Scientist: How does a nanobody hold a site made of a strand's exposed backbone, nonpolar side chains and polar loops? The target is a DUF2922 domain-containing protein from Paenibacillaceae.

Target sequence: MKLILQFAATGKEVEALEIKDSDKNTLLKKVEKISPSAGIQTIEVAITGVRNIAINVTQPNDGGFFIPLTTSYYK

Starting nanobody: QVQLQESGGGLVQAGGSLRLSCAASGSTLIPEYSDWDRQAPGKQRELVATIYKDGGTRYADSVKGRFTISRDNAKNTVYLQMNSLKPEDTAVYYCNALIQDTRNLFVLYWGQGTQVTVSS

The predicted pose of the binder on its target:
């Protein structure tokens, strides 16, 4: 099963997203340098056997925002 | 340990109505968004409706005008009012919620699903 995430950045660049299996603390996917000028971005994450997803965001303290927009699934 | 529990599914005749509930336990935070998805046997899971923290909503074209998503923050519960039900609405319905735990951490939770069966 794959999770489809859509997101954007506003203000300043988001440095990284780390998408993890939160129970196992296992990195599933990392995305770097998410630019506000890139608009809406879409990623796929394999989640077979995953119960919960944590999205760790590295972003500036003084402005930038990670904006989660939608989730969907494919099987 | 946040948990989402769907309820309100069942068997209903075409043209009827059902109201699904998704109760959250383990957090009092308002999700950045909450979704209802559905999956019919042998079909791909599809997004049905979304409600955002600011109260904005979105719907799949196939349910616009018939389904309404809403939220009661005092009860930590999201609802899906389903009217004018059709046999093609038959599916397992799942709720999901994305909760911002800290400035740098978002967690996606999903429920076990509730069956909706619409007979002719």
């Amino acid at each position: 099963m794959k999770l489809i995430l859509q997101f954007a950045a506003t203000g300043k660049e988001v440095e990284a997203l780390e998408i993890k299996d939160s129970d196992k603390n296992t990195l599933l996917k990392k995305v770097e340098k998410i630019s506000p000028s890139a608009g809406i971005q879409t990623i796929e994450v394999a989640i077979t056997g995953v119960r919960n997803i944590a999205i760790n965001v590295t972003q500036p303290n003084d402005g930038g925002f990670f904006i989660p927009l939608t989730t969907s699934y494919y099987k | 340990q946040v948990q989402l529990q769907e309820s309100g599914g069942g068997l209903v005749q075409a043209g009827g109505s059902l109201r699904l509930s998704c109760a959250a336990s383990g957090s009092t935070l308002i999700p950045e968004y909450s979704d209802w998805d559905r999956q019919a046997p042998g079909k791909q899971r599809e997004l049905v409706a979304t409600i955002y923290k600011d109260g904005g909503t979105r719907y799949a074209d196939s349910v616009k005008g018939r389904f309404t998503i809403s939220r009661d923050n005092a009860k930590n519960t999201v609802y899906l009012q389903m009217n004018s039900l059709k046999p093609e609405d038959t599916a397992v319905y799942y709720c999901n919620a994305l909760i911002q735990d800290t400035r740098n951490l978002f967690v996606l939770y999903w429920g076990q699903g509730t069956q909706v069966t619409v007979s002719s």

Colleague: It has to satisfy backbone hydrogen bonds while covering the greasy surface beside them. The structures and outcomes here are all predicted, and none is measured. Numbering runs sequentially along each chain, without an antibody scheme.

At the start, the binder's CDR3 lies along a target strand, with Asn104, Phe106 and Leu108 pairing backbone to backbone with target Val57, Ile55 and Ile53. Binder Tyr33 meets the target loop from Pro68 to Thr71, and framework Trp110 rests against target Ile47 and Arg51 through Ile53. Each variant is built on, and compared with, the best design so far, the incumbent.

Scientist: What happens with L98R, N104G and Y109N together in CDR3?

Colleague: The variant ranks far worse. Binder Leu98 had packed against target Pro68, Asn104 had paired with target Val57, and Tyr109 had grazed target Asn52. Now no reliable pose emerges, so there are no new contacts to read. A charge in a nonpolar spot or a floppy glycine in the paired stretch could be responsible, but the mutations cannot be separated.

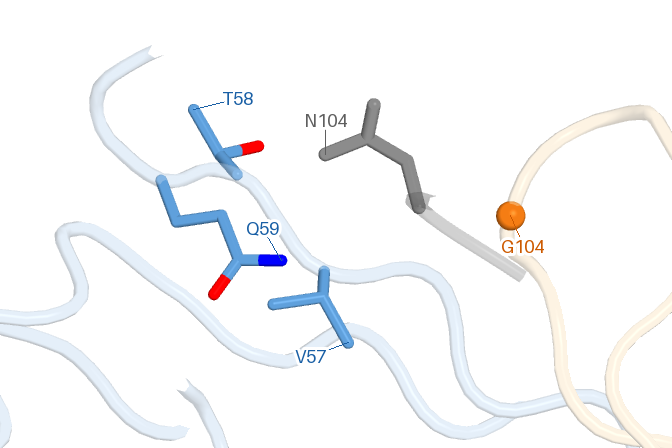
N104G is laid onto the earlier design's pose near target Val57, Thr58 and Gln59, with the old side chain gray, the new one orange and target residues blue. In every panel, a dashed line is a polar contact in that particular model; some don't hold up in repeat predictions, and the text doesn't count them.

Scientist: And N104K alone?

Colleague: The modelled interface deteriorates. Lysine keeps the backbone pairing and packing with target Val57, but loses asparagine's additional hydrogen bond to that backbone. Binder Trp110 also leaves target Asn52. A short amide probably suits this strand edge better than a long, charged chain.

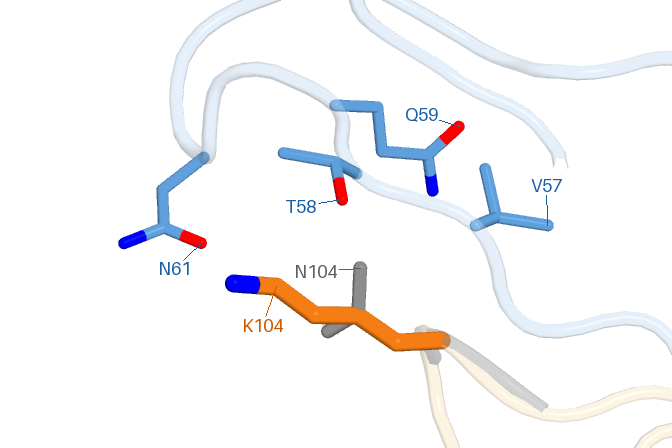
N104K is shown with target Val57, Thr58, Gln59 and Asn61.

Scientist: What does Y33F do in CDR1?

Colleague: It ranks better and becomes the incumbent. Tyrosine packed along target Pro68 to Thr71 and hydrogen-bonded to Thr71. Phenylalanine, lacking the hydroxyl, keeps only the packing on Thr71, while binder Phe106 gains packing on target Ile55. The local losses don't explain the gain, though dropping the hydroxyl may let CDR3 settle more snugly.

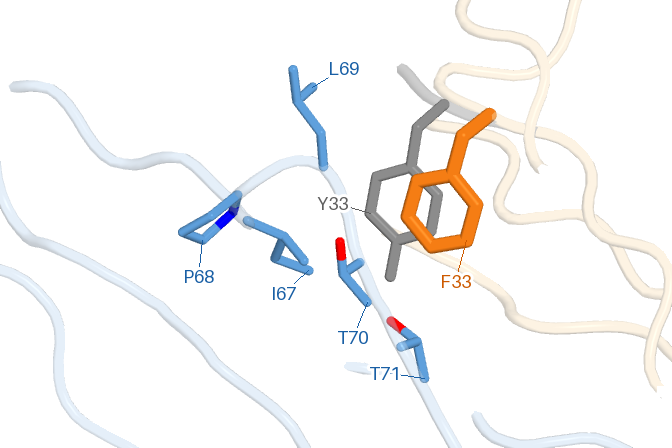
Y33F is shown beside the target loop from Ile67 to Thr71.

Scientist: How about L105T, within the paired stretch of CDR3?

Colleague: That one is inferior by the score. Leucine covered target Ala54, whereas threonine hydrogen-bonds to target Asn56. Binder Val107 picks up Ala54 and Leu108 gains target Ile53, but Tyr109 loses target Asn52. The new bond, which must compete with water, apparently fails to repay the loss of leucine's nonpolar cover.

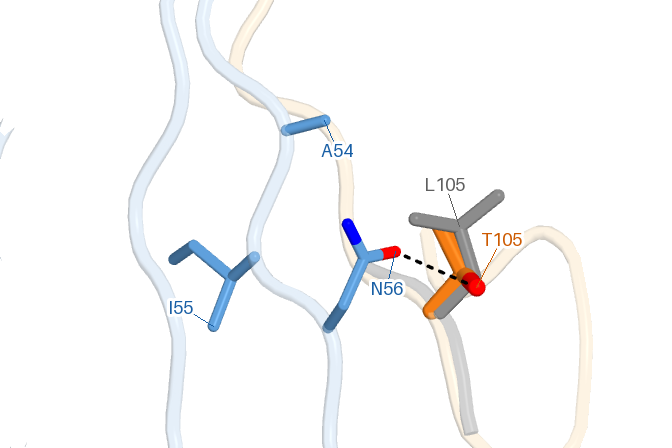
L105T is shown with target Ala54, Ile55 and Asn56.

Scientist: And L105F at the same position?

Colleague: The ranking is about level, so leucine stays. The ring retains target Ala54 and reaches Asn56. Binder Leu108 and Trp110 gain packing on target Ile53 and Val50, respectively, while Phe33 loses target Thr71. Alongside threonine, this suggests that the position prefers a sizeable nonpolar group, with no reward for extra bulk.

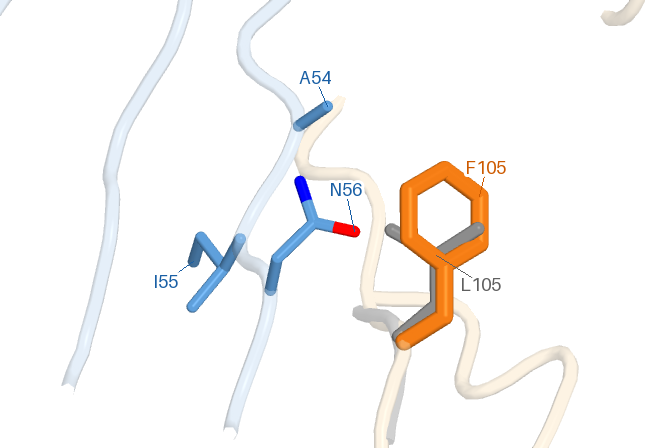
L105F is shown with target Ala54, Ile55 and Asn56.

Scientist: Further along CDR3, what comes of L108Q?

Colleague: It ranks worse. In the incumbent, binder Leu108 packs against target Leu3 and Tyr73. Glutamine preserves the backbone pairing with target Ile53 but makes neither side-chain contact. Binder Tyr109 and Trp110 also slip off target Asn52 and Ile53. An amide seems a poor match for this hydrophobic patch.

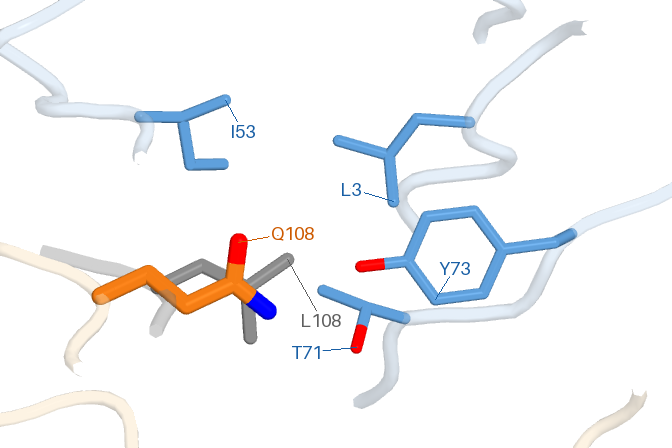
L108Q is shown with target Leu3, Ile53, Thr71 and Tyr73.

Scientist: What about D35F, T50N and L98Y, one in each CDR?

Colleague: Together they make the modelled interface deteriorate. Binder position 35 loses its faint touch on target Thr71, position 50 still skims target Leu69, and Tyr98 packs on target Ile67 as leucine did. Elsewhere, binder Trp110 gains target Val50, but Phe33 loses Thr71 and Phe106 loses target Ile55. The added rings may disturb neighbouring packing, though no single mutation can be blamed.

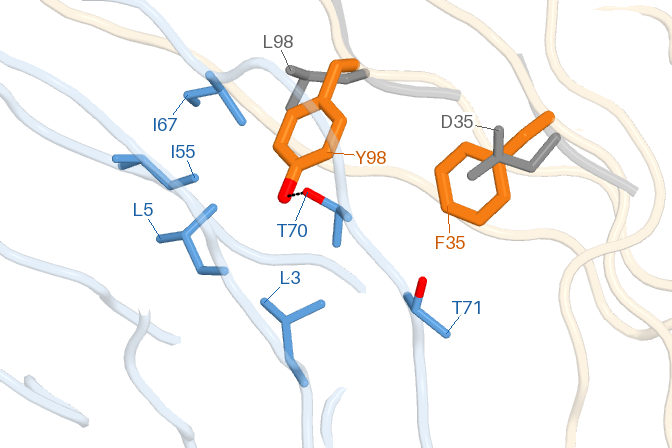
L98Y and D35F are shown with target residues including Ile55, Ile67, Thr70 and Thr71.

Scientist: How do R58K in CDR2 and L108M in CDR3 fare?

Colleague: The score hardly moves, and the incumbent stands. Binder Arg58 only brushed target Thr70, and lysine has no stable contact. Met108 keeps the backbone pairing and trades target Leu3 and Tyr73 for packing on Ile53 and Thr71. Binder Gln44 gains packing on target Tyr74, and Trp110 a hydrogen bond to Tyr73. Methionine's flexible, nonpolar chain plausibly stands in for leucine.

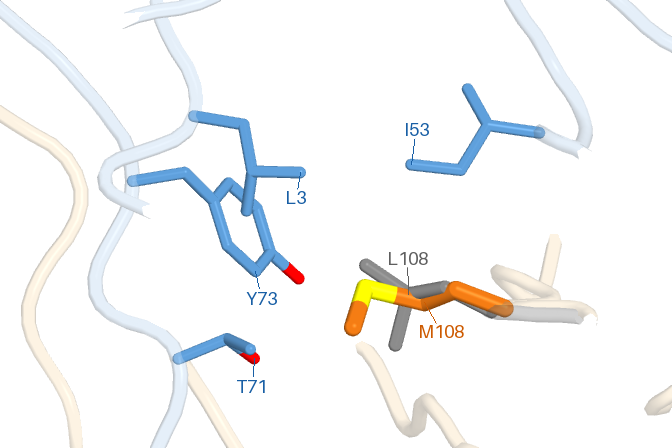
L108M is shown with target Leu3, Ile53, Thr71 and Tyr73.

Scientist: What is the result of F106K, in the middle of the paired stretch?

Colleague: The variant is inferior by the score. Binder Phe106 nestles among target Ile55, Val57, Phe65 and Ile67, and lysine retains only the backbone pairing with Ile55. The pose shifts, with binder Leu105 reaching target Asn56 and Arg103 letting go of target Gln59. That hydrophobic cluster offers nothing to compensate a charge, which likely explains the decline.

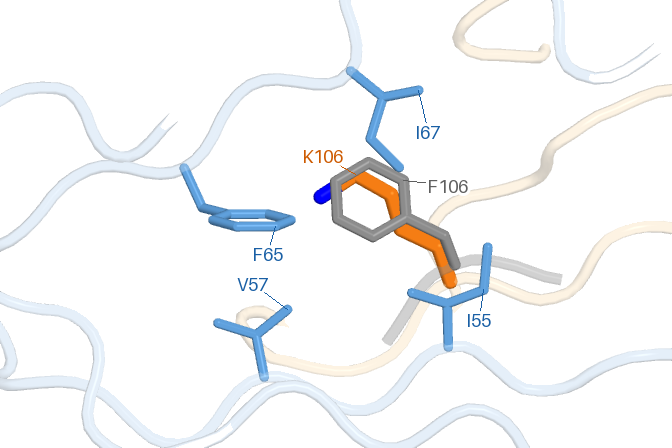
F106K is shown with target Ile55, Val57, Phe65 and Ile67.

Scientist: And L108T?

Colleague: This ranks worse. Threonine keeps the pairing with target Ile53, adding packing and another hydrogen bond there, but gives up leucine's contacts with target Leu3 and Tyr73. Binder Phe33 gains target Pro68 and Thr70, while Arg103 and Phe106 lose packing on target Gln59 and Ile55. Taken with glutamine and methionine, this suggests that position 108 needs both reach and nonpolar character.

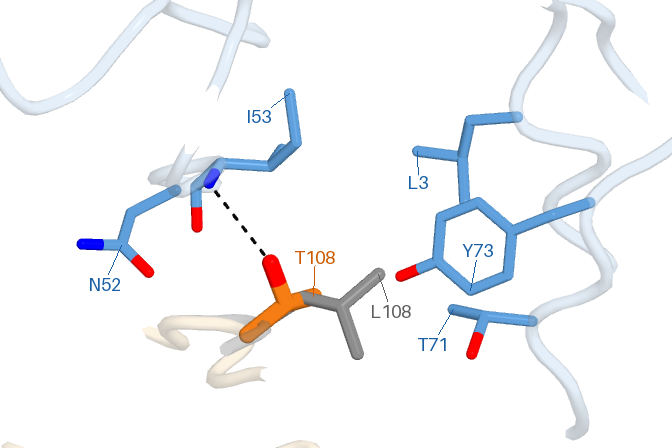
L108T is shown with target Leu3, Asn52, Ile53, Thr71 and Tyr73.

Scientist: What of V107I and Y109S, on either side of that leucine?

Colleague: The modelled interface improves, and both are carried forward. Like valine, binder Ile107 makes only glancing contact with the target strand. Ser109 replaces tyrosine's packing on target Asn52 with a hydrogen bond. Binder Trp110 now pairs with the backbone of target Arg51, and Arg103 adds a hydrogen bond to target Gln59. The smaller serine may let the strand pairing extend, but neither mutation appears alone.

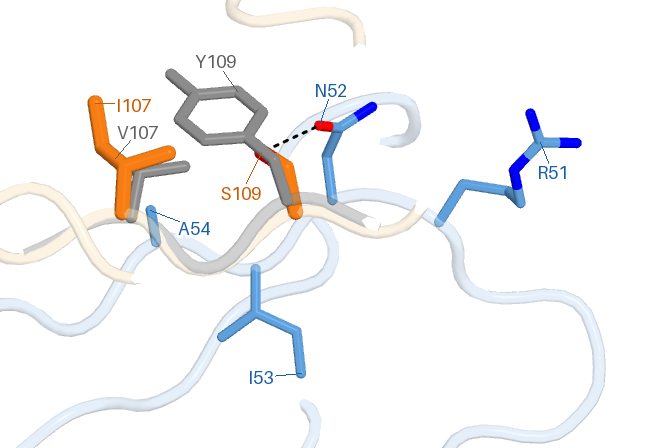
Y109S and V107I are shown with target Arg51, Asn52, Ile53 and Ala54.

Scientist: Does T28S in CDR1 change anything?

Colleague: It ranks about the same and is not kept. Neither side chain has a lasting contact with the target, so removing a methyl group understandably matters little.

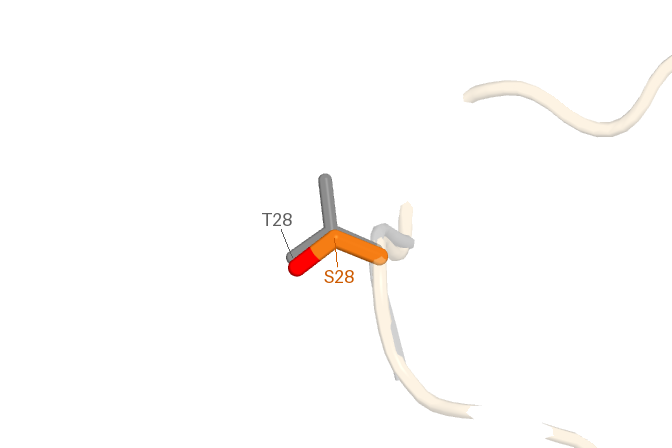
T28S is shown with no target residue close enough to be drawn.

Scientist: And E32L in CDR1 with K53S in CDR2?

Colleague: They come out level with the incumbent, which stays. Binder position 32 skims target Leu69 as either glutamate or leucine, and position 53 makes no consistent contact. Both charges probably lie too far toward the edge to matter much.

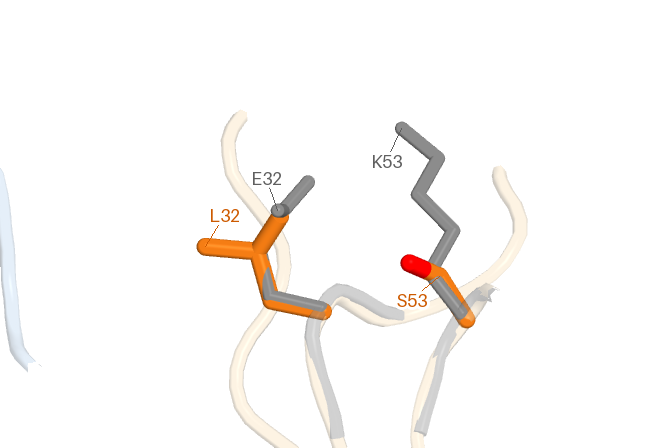
E32L and K53S are shown with no target residue close enough to be drawn.

Scientist: What happens with S34N, D54S and D101E, spread across the CDRs?

Colleague: This variant is superior by the score and takes over as incumbent. None of these positions holds a steady target contact before or after. Elsewhere, binder Gln1 gains a hydrogen bond to target Asp23 and packing on Asn52, and binder Asp37 bonds to target Tyr73, while Arg103 loses a bond to target Gln59. The effect looks indirect, and the contacts don't reveal which mutation produces it.

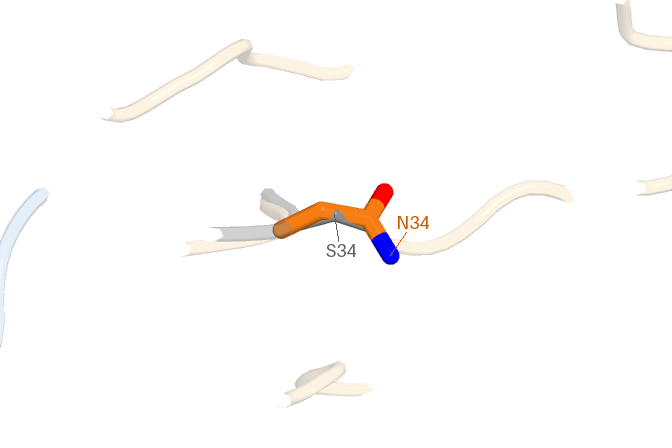
S34N is shown with no target residue close enough to be drawn.

Scientist: How about N96R with F106W in CDR3?

Colleague: The ranking is essentially unchanged, so neither is adopted. Binder Asn96 grazed target Tyr73, and arginine merely grazes Leu3 and Thr71 as well. Trp106 preserves phenylalanine's backbone pairing and its packing on target Ile55, Val57, Phe65 and Ile67. Binder Asn104 and Leu105 gain packing on target Val57 and Asn56, while Arg103 loses its backbone bond to target Gln59. The cluster seems to accommodate either aromatic ring.

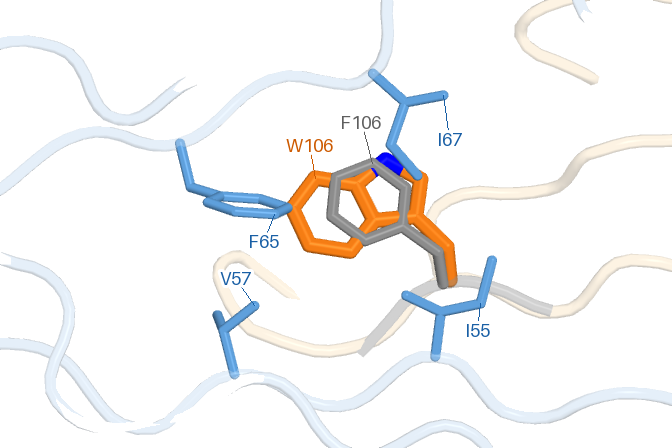
F106W is shown with target Ile55, Val57, Phe65 and Ile67.

Scientist: And F106G with I107V?

Colleague: The modelled interface deteriorates sharply. Gly106 still pairs with target Ile55 but leaves the hydrophobic cluster uncovered, and Val107 loses the packing on target Ala54 that isoleucine has in this incumbent. Binder Leu98 leaves target Ile67 and Arg103 loses its backbone bond and packing at target Gln59, although Gln100 gains a bond to the backbone of target Phe66. The mutations are not separated, but the earlier lysine result makes the missing ring the likelier cause.

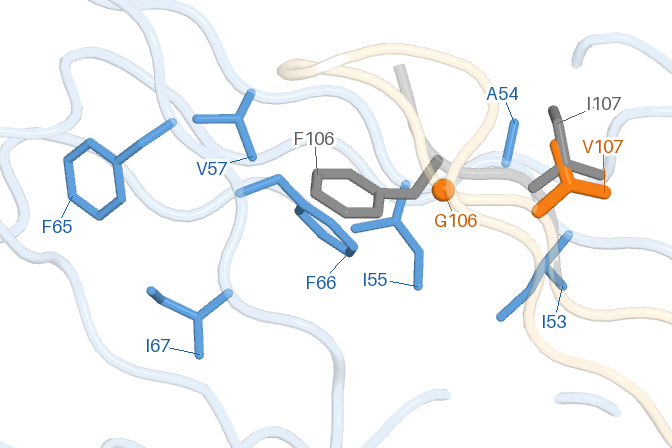
F106G and I107V are shown with target residues including Ala54, Ile55, Val57, Phe65 and Ile67.

Scientist: Which design is best overall?

Colleague: The one carrying Y33F, S34N, D54S, D101E, V107I and Y109S. It ranks far better than the start, and its interface is predicted with confidence.

Final nanobody: QVQLQESGGGLVQAGGSLRLSCAASGSTLIPEFNDWDRQAPGKQRELVATIYKSGGTRYADSVKGRFTISRDNAKNTVYLQMNSLKPEDTAVYYCNALIQETRNLFILSWGQGTQVTVSS

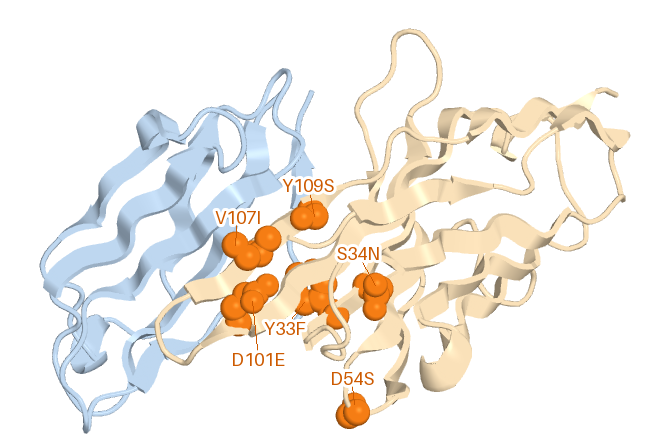
The whole final complex is shown with the target pale blue, the binder pale orange and the side chains that differ from the start as orange spheres.

Scientist: So what does this target want from a binder?

Colleague: The predictions favor an extended strand, with binder positions 104, 106, 108 and 110 pairing with the backbone of target Val57, Ile55, Ile53 and Arg51. Along it, they favor an aromatic ring at 106 for target Ile55, Val57, Phe65 and Ile67, leucine or methionine at 108, a sizeable nonpolar group at 105, and asparagine over lysine at 104. Serine at 109, bonded to target Asn52, is favored in company with isoleucine at 107, and phenylalanine is preferred to tyrosine at 33.

Binder Arg103 holds the target loop around Gln59, while Trp110 and Asp37 engage target Tyr73, though none of these is ever varied. The predictions argue against a charge or a missing side chain at 106, and against polar replacements at 105 and 108, where even a new hydrogen bond does not make up for lost nonpolar packing.